Side-chain swaps in a minibinder against Butyrivibrio FliS

The target, the flagellar protein FliS from Butyrivibrio: MTQEKKQEFTLKISQANKTQLITILYEMVIEYLNDAIDEIGIGKKDEADKYIGYAQSCIDELIRSLNLSYELAKNLHAIYIFSKKELMVAGVNYSSHKIWRVVQNFKCLKEAYKEIEKYDTSSPMMGNTQKVYTGLTYGRHCLNEDLAMVCANRGYMA

The starting minibinder, 66 residues long: NNQDDREIRELLEELLSLMGVGEDKIPKIYALVESNFGKKVAADPEKMKDILKALIKIAKAIKAVQ

Folding the sequences together gives this model.
């Protein structure tokens, strides 16, 4: 993901309400996994592992945001768990096709969820919206991408 | 009005069918809408119909991915 794209996600997250954060996480999964496919295609497996890991972290946040008392959330949980398993295998055998299938699944979910965004008129996580962080911490000079500390509060449908 | 109630009922039945659950889950669907969008949205017939259509789209996407 380019630095310009990272800055774009940072702004989106800082302004997002709870429903918009879900579709942003879907977009981030898709972007990271497309980056992983590209790196595999040029033989850079270490870079692909990095992008697969970032996508896994986004999916972990999606899982954390679920309210499993709802039947729809149980079905989404199964999809997210399956996706994490597929990406774990792709991190071993570097199967661009497995990664691509996960990308198509998240594109399908994103398209459906964008329809519901327009009905969520809640404000950005008010009072503390400027606490949302987009950097990644990796112990080197990499920027840390905080996957929206706001999403850590759970109770979201997705 | 009666037309809105009927349309909402039809959308609920479709969503329940896609989810593989019965009418006893209707209160949970309303709770989900209220939790995510607020009680005023769930009480507005036009907004509720639109939200149910979006939930149906999500349920269809889930089935297509599985």
């Amino acid at each position: 993901m380019t630095q310009e794209k990272k800055q774009e996600f940072t702004l989106k997250i800082s302004q997002a309400n709870k429903t918009q954060l879900i579709t942003i996480l879907y977009e981030m999964v898709i972007e990271y996994l497309n980056d992983a496919i590209d790196e595999i295609g040029i033989g850079k497996k270490d870079e692909a592992d990095k992008y697969i890991g970032y996508a896994q972290s986004c999916i972990d946040e999606l899982i954390r945001s679920l309210n499993l008392s709802y039947e729809l959330a149980k079905n989404l949980h199964a999809i997210y768990i399956f996706s994490k398993k597929e990406l774990m295998v792709a991190g071993v055998n570097y199967s661009s096709h497995k990664i691509w299938r996960v990308v198509q699944n998240f594109k399908c979910l994103k398209e459906a969820y964008k329809e519901i965004e327009k009905y969520d008129t809640s404000s950005p996580m008010m009072g503390n919206t400027q606490k949302v962080y987009t950097g990644l911490t990796y112990g080197r000079h990499c920027l840390n991408e905080d996957l929206a500390m706001v999403c850590a509060n759970r109770g979201y449908m997705a | 009005n009666n037309q809105d109630d009927r349309e909402i009922r039809e959308l609920l039945e479709e969503l329940l069918s896609l989810m593989g659950v019965g009418e006893d889950k209707i209160p949970k669907i309303y709770a989900l809408v209220e939790s995510n969008f607020g009680k005023k949205v769930a009480a507005d017939p036009e907004k509720m119909k639109d939200i149910l259509k979006a939930l149906i789209k999500i349920a269809k996407a889930i089935k297509a991915v599985q």

The site combined a largely hydrophobic helical surface on the target (Leu72, Leu76, Ile79, Ala112, Ile116 and Tyr119) with a more polar edge at Ser69, Tyr70 and Glu71. The binder laid its fourth helix along that surface, while its first two helices reached the edge. Nothing here was measured: the structures and outcomes are all computed predictions. Each design was made from, and compared with, the best one so far, called the baseline.

The first design carried Ala31Trp, where the binder's alanine only grazed target Tyr70. The predicted verdict was a roughly equivalent binder, and the baseline stayed. Tryptophan lay against target Ser69 and Tyr70, but covering more of this loop apparently added little.

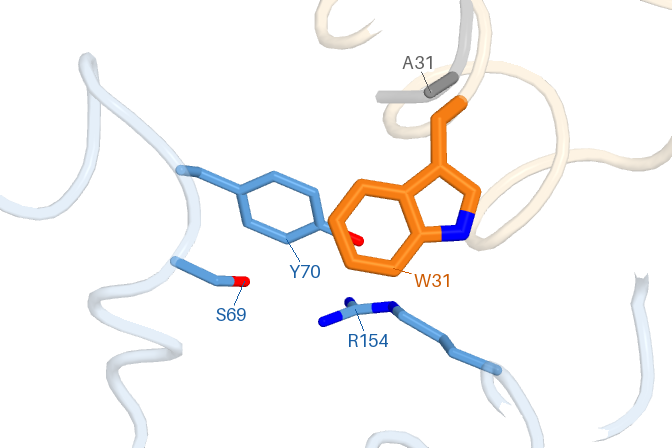
Ala31Trp, with the old side chain gray, the new one orange, and target Ser69, Tyr70 and Arg154 blue. Here and below, any dashes link polar atoms that lie close in one sampled model; a bond that most other predictions lack is treated as absent in the text.

Ile62Met replaced an isoleucine seated among target Leu72, Asn75, Leu76 and Ile79. It appeared to impair predicted binding and was dropped. The complex could not be modelled reliably, so there were no new contacts to explain the loss.

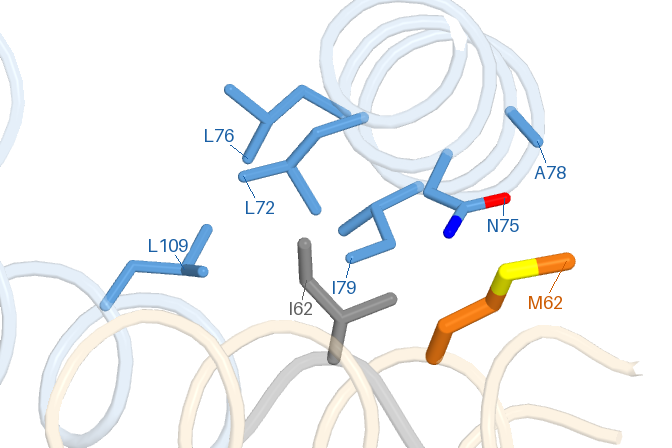
Ile62Met among target Leu72, Asn75, Leu76 and Ile79.

Lys28Met changed a second-helix lysine that hydrogen bonded to the backbone of target Ser69. Were the binder to take it on, little change in binding would be expected, so lysine stayed. Methionine gave up the bond and leaned on target Tyr70, plausibly an even trade.

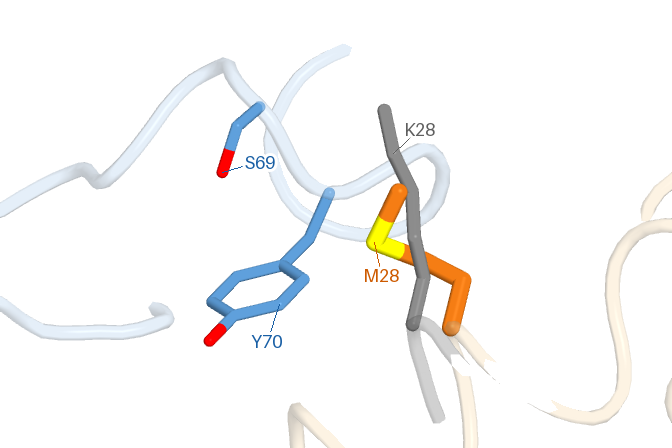
Lys28Met beside target Ser69 and Tyr70.

Lys57Tyr and Ala61Tyr came together. The lysine had touched target Ala112 and formed a salt bridge with Glu115, while the alanine met target Cys108. For predicted binding, the pair was strongly detrimental and was discarded. No dependable pose emerged. Two large rings may have crowded the helix face, but neither can be blamed alone.

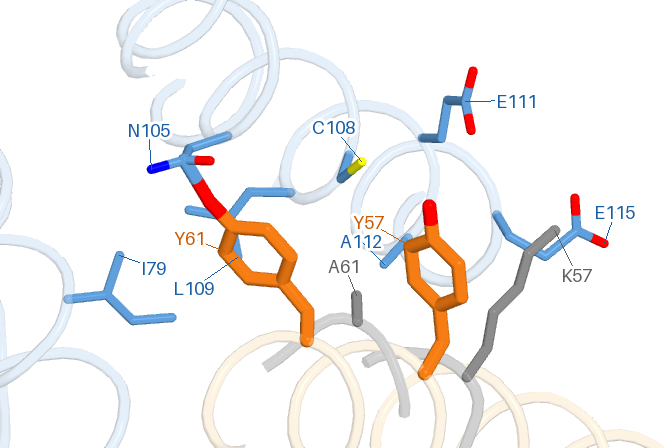
Lys57Tyr and Ala61Tyr facing target Cys108, Ala112 and Glu115.

Ile51Tyr altered a fourth-helix residue resting against target Tyr119. The computed verdict was an impaired binder, and isoleucine remained. The binder's placement was too uncertain to show why.

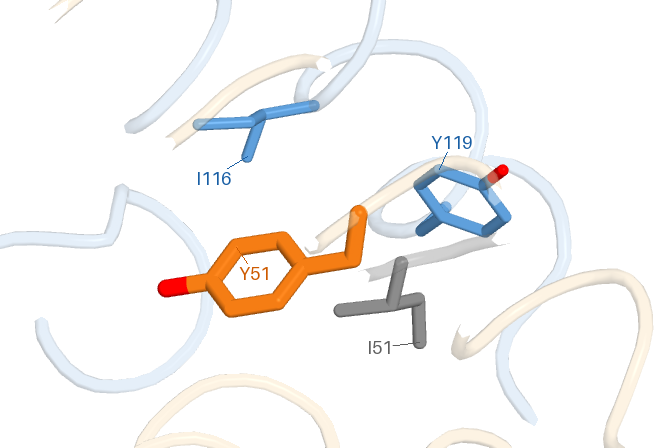
Ile51Tyr near target Ile116 and Tyr119.

Val65Ser replaced a valine near the binder's C-terminus that touched target Ile79 and Asn105. It appeared to have little effect on modelled binding and was not kept. Serine reached the same residues, suggesting that this spot did not require a hydrophobic side chain.

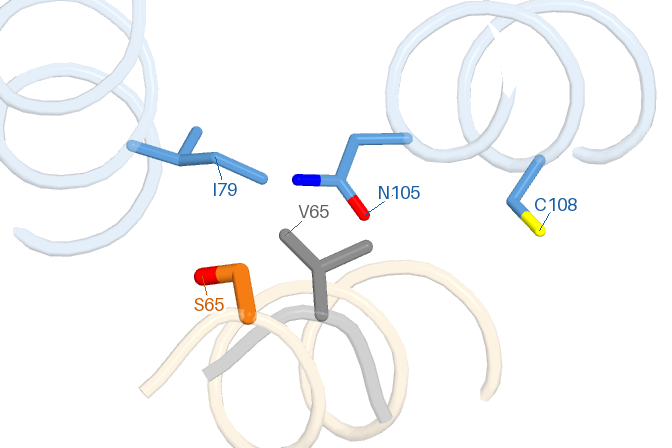
Val65Ser with target Ile79, Asn105 and Cys108.

Lys28Asn returned to the lysine bonded to the backbone of target Ser69. The predicted result was an improvement in binding, and this design became the baseline. Asparagine hydrogen bonded to the backbones of target Ser69 and Glu71 and lay against Tyr70, though binder Lys57 lost contact with target Ala112. An amide can both donate and accept hydrogen bonds, which probably suited this backbone better than lysine or methionine did.

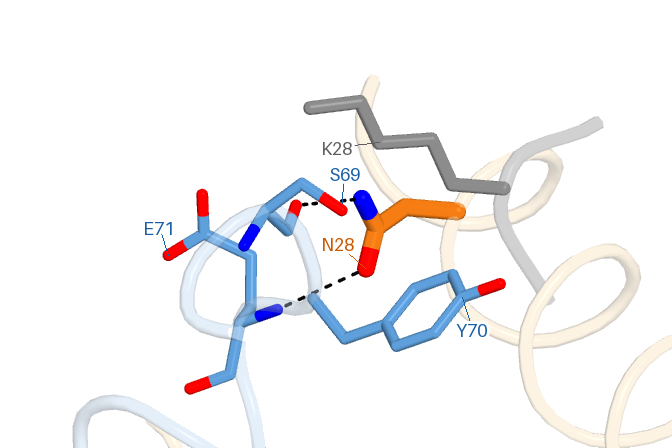
Lys28Asn alongside target Ser69, Tyr70 and Glu71.

Asp50Ile replaced an aspartate that both touched and hydrogen bonded to target Tyr119. For computed binding, the swap was detrimental and was left behind. Isoleucine kept the contact without the bond, and binder Met19 parted from target Leu72. Either loss may have mattered in this baseline.

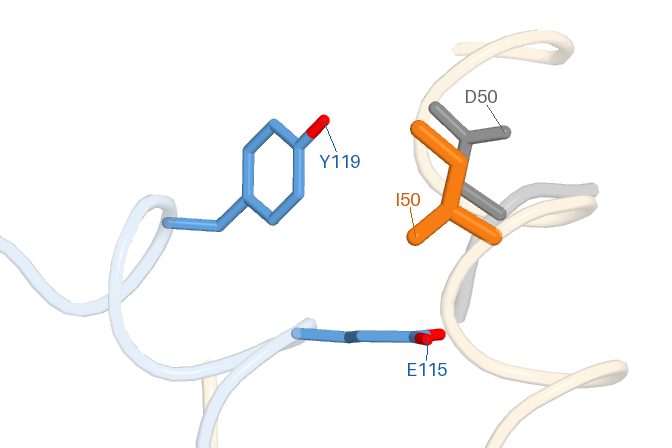
Asp50Ile near target Glu115 and Tyr119.

Phe37His was paired with Ile62Leu. The phenylalanine had rested against target Ile116, Tyr119 and Asp120, and the isoleucine against target Asn75, Leu76 and Ile79. The predicted verdict was a severely impaired binder, so the baseline stood. There was no trustworthy pose to inspect. A more polar ring at 37, altered branching at 62, or both could have been responsible.

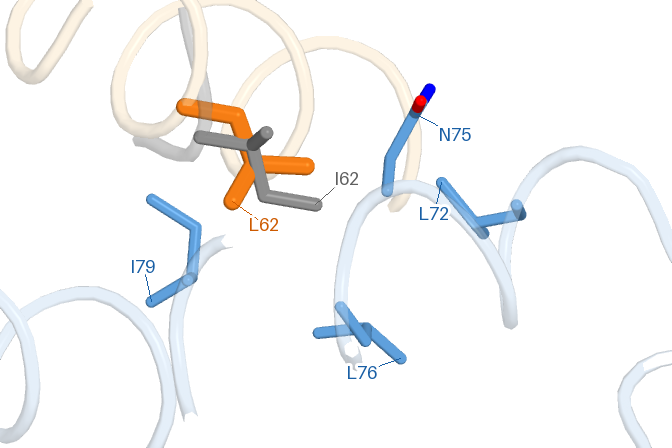
Ile62Leu among target Leu72, Asn75, Leu76 and Ile79.

Leu55Tyr changed a fourth-helix leucine that, in this baseline, only brushed target Leu72. It appeared to improve predicted binding greatly and joined Lys28Asn in the baseline. Tyrosine settled against Leu72, and binder Ile51, Ala54 and Ile58 gained contacts with target Ile116, Ala112 and Leu109, respectively. The larger side chain probably filled spare room and reseated the helix. That seemed to outweigh losing binder Ser35's hydrogen bond to target Tyr70 and binder Val65's contact with target Asn105.

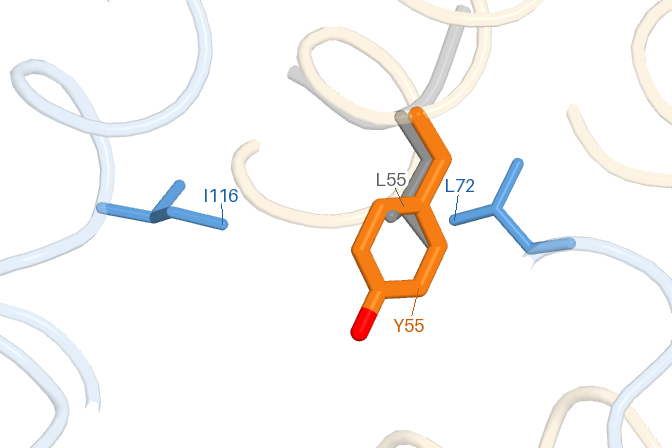
Leu55Tyr with target Leu72 and Ile116.

Asp50Ile was then tried on this baseline, where the aspartate still touched and hydrogen bonded to target Tyr119. The expected result was essentially no change in binding, and aspartate stayed. Isoleucine again kept only the packing. Perhaps the better-seated helix depended less on the bond, which would explain how one swap fared differently in two backgrounds.

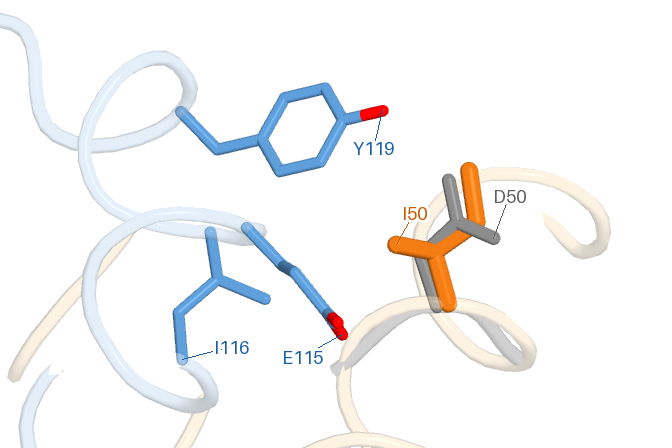
Asp50Ile with target Glu115, Ile116 and Tyr119.

Lys25Tyr and Lys47Leu replaced a lysine salt-bridged to target Glu71 and another lying against target Tyr119. For modelled binding, the pair was detrimental and was not adopted. Both new residues still touched those partners, but the salt bridge disappeared, as did binder Asp50's hydrogen bond to Tyr119, while other contacts came and went. Losing the charge pair was a plausible cause, although neither swap was tested alone.

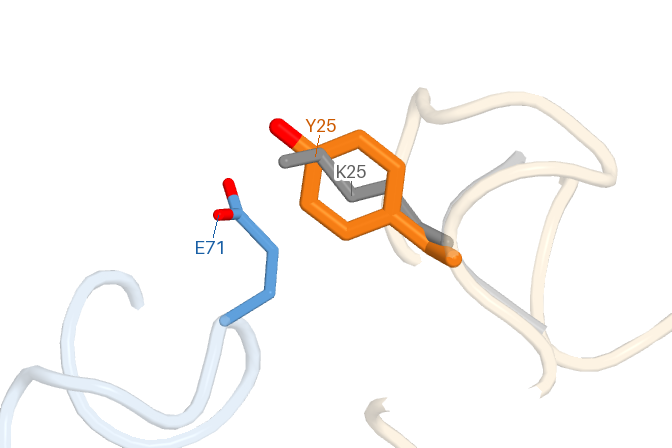
Lys25Tyr beside target Glu71.

Ser35Asn changed a second-helix serine in marginal contact with target Lys18, Tyr70 and Tyr156. The computed verdict was a comparable binder, leaving the baseline as it was. Asparagine made fuller contact with Tyr70, seemingly too little to matter.

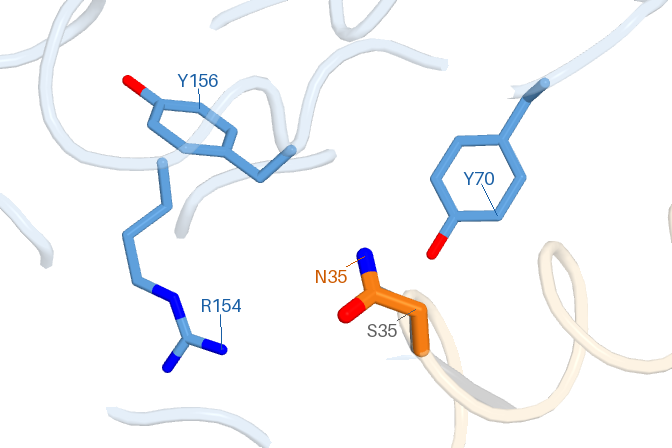
Ser35Asn near target Tyr70, Arg154 and Tyr156.

Leu32Gly removed a side chain that touched target Tyr70, Leu72 and Ala158. It appeared to improve computed binding and was carried forward. Glycine itself only skimmed Tyr70 and Ala158, and binder Met19 lost contact with target Leu72. However, binder Ala31 now met target Tyr70, and binder Asn36 lay against target Ala158 and hydrogen bonded to its backbone. Glycine usually costs helix stability, but removing bulk here may have let its neighbours approach the target's loops.

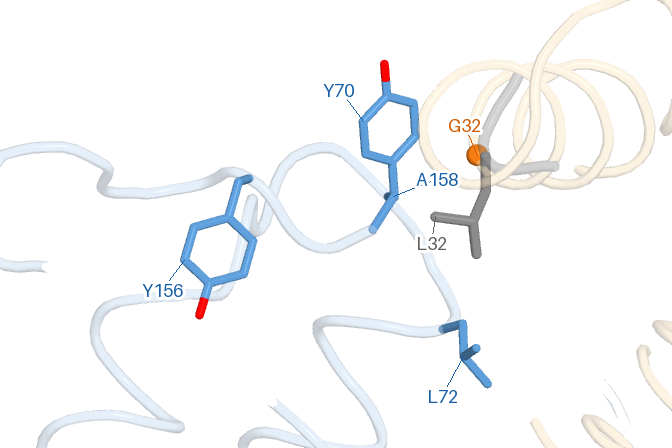
Leu32Gly with target Tyr70, Leu72, Tyr156 and Ala158.

Ala61Val came with Ile62Asn. The alanine had scarcely reached target Ile79 and Cys108, while the isoleucine touched target Asn75 and Ile79. Taking on both gave a predicted improvement in binding, and both entered the baseline. Valine contacted target Ile79, Asn105 and Leu109, and asparagine kept the isoleucine's partners while adding a hydrogen bond to Asn75. Among other shifts, binder Ile58 gained target Leu72 and binder Lys57 lost its packing against target Glu115. Modest extra bulk and a matched polar partner could each have helped, but their contributions were not separated.

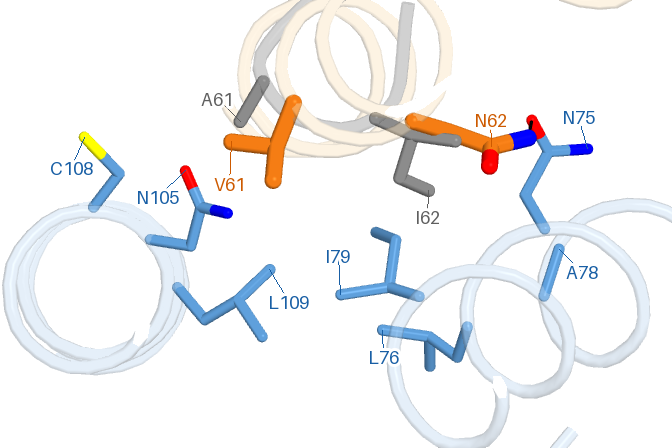
Ala61Val and Ile62Asn facing target Asn75, Ile79, Asn105 and Leu109.

Ala31Met lengthened a residue that was once more just brushing target Tyr70. For predicted binding, it was neutral and was not retained. Methionine hardly engaged Tyr70 either, and together with the tryptophan result this suggested a tolerant, peripheral position.

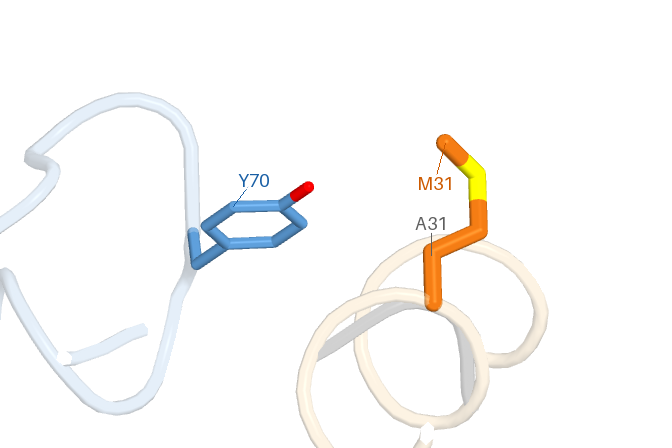
Ala31Met beside target Tyr70.

The best design overall carried Lys28Asn, Leu32Gly, Leu55Tyr, Ala61Val and Ile62Asn. Its interface was modelled with confidence, and it was predicted to bind far better than the start.

Its sequence: NNQDDREIRELLEELLSLMGVGEDKIPNIYAGVESNFGKKVAADPEKMKDILKAYIKIAKVNKAVQ

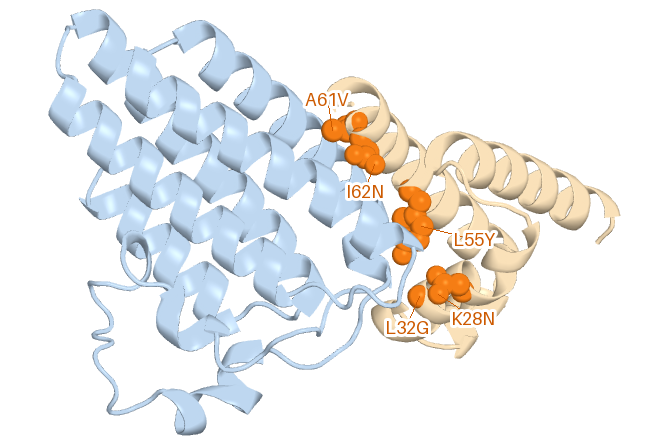
The final complex, with the target pale blue, the binder pale orange, and side chains that differ from the start as orange spheres.

Against this target, the predictions favored a closely fitted, mostly hydrophobic fourth helix. Binder Ile51, Ala54 and Ile58 covered the surface around target Ala112 and Ile116, and tyrosine at binder position 55, against target Leu72, gave the largest predicted gain. Valine at 61 and asparagine at 62 were favored as a pair, with the amide facing target Asn75. On the binder's second helix, the preferences were an amide at 28 for the target's backbone and glycine at 32, apparently making room for binder Asn36 to reach target Ala158. Binder Lys25, Phe37 and Asp50 looked worth keeping, although the first two were only changed in pairs and the third mattered in just one background.

The predictions went against tyrosine at binder position 51, methionine at 62, and tyrosines at 57 and 61 together, and they did not reward larger side chains at 31 or 35. Added bulk seemed useful only where the target left room for it and the helix could settle around it.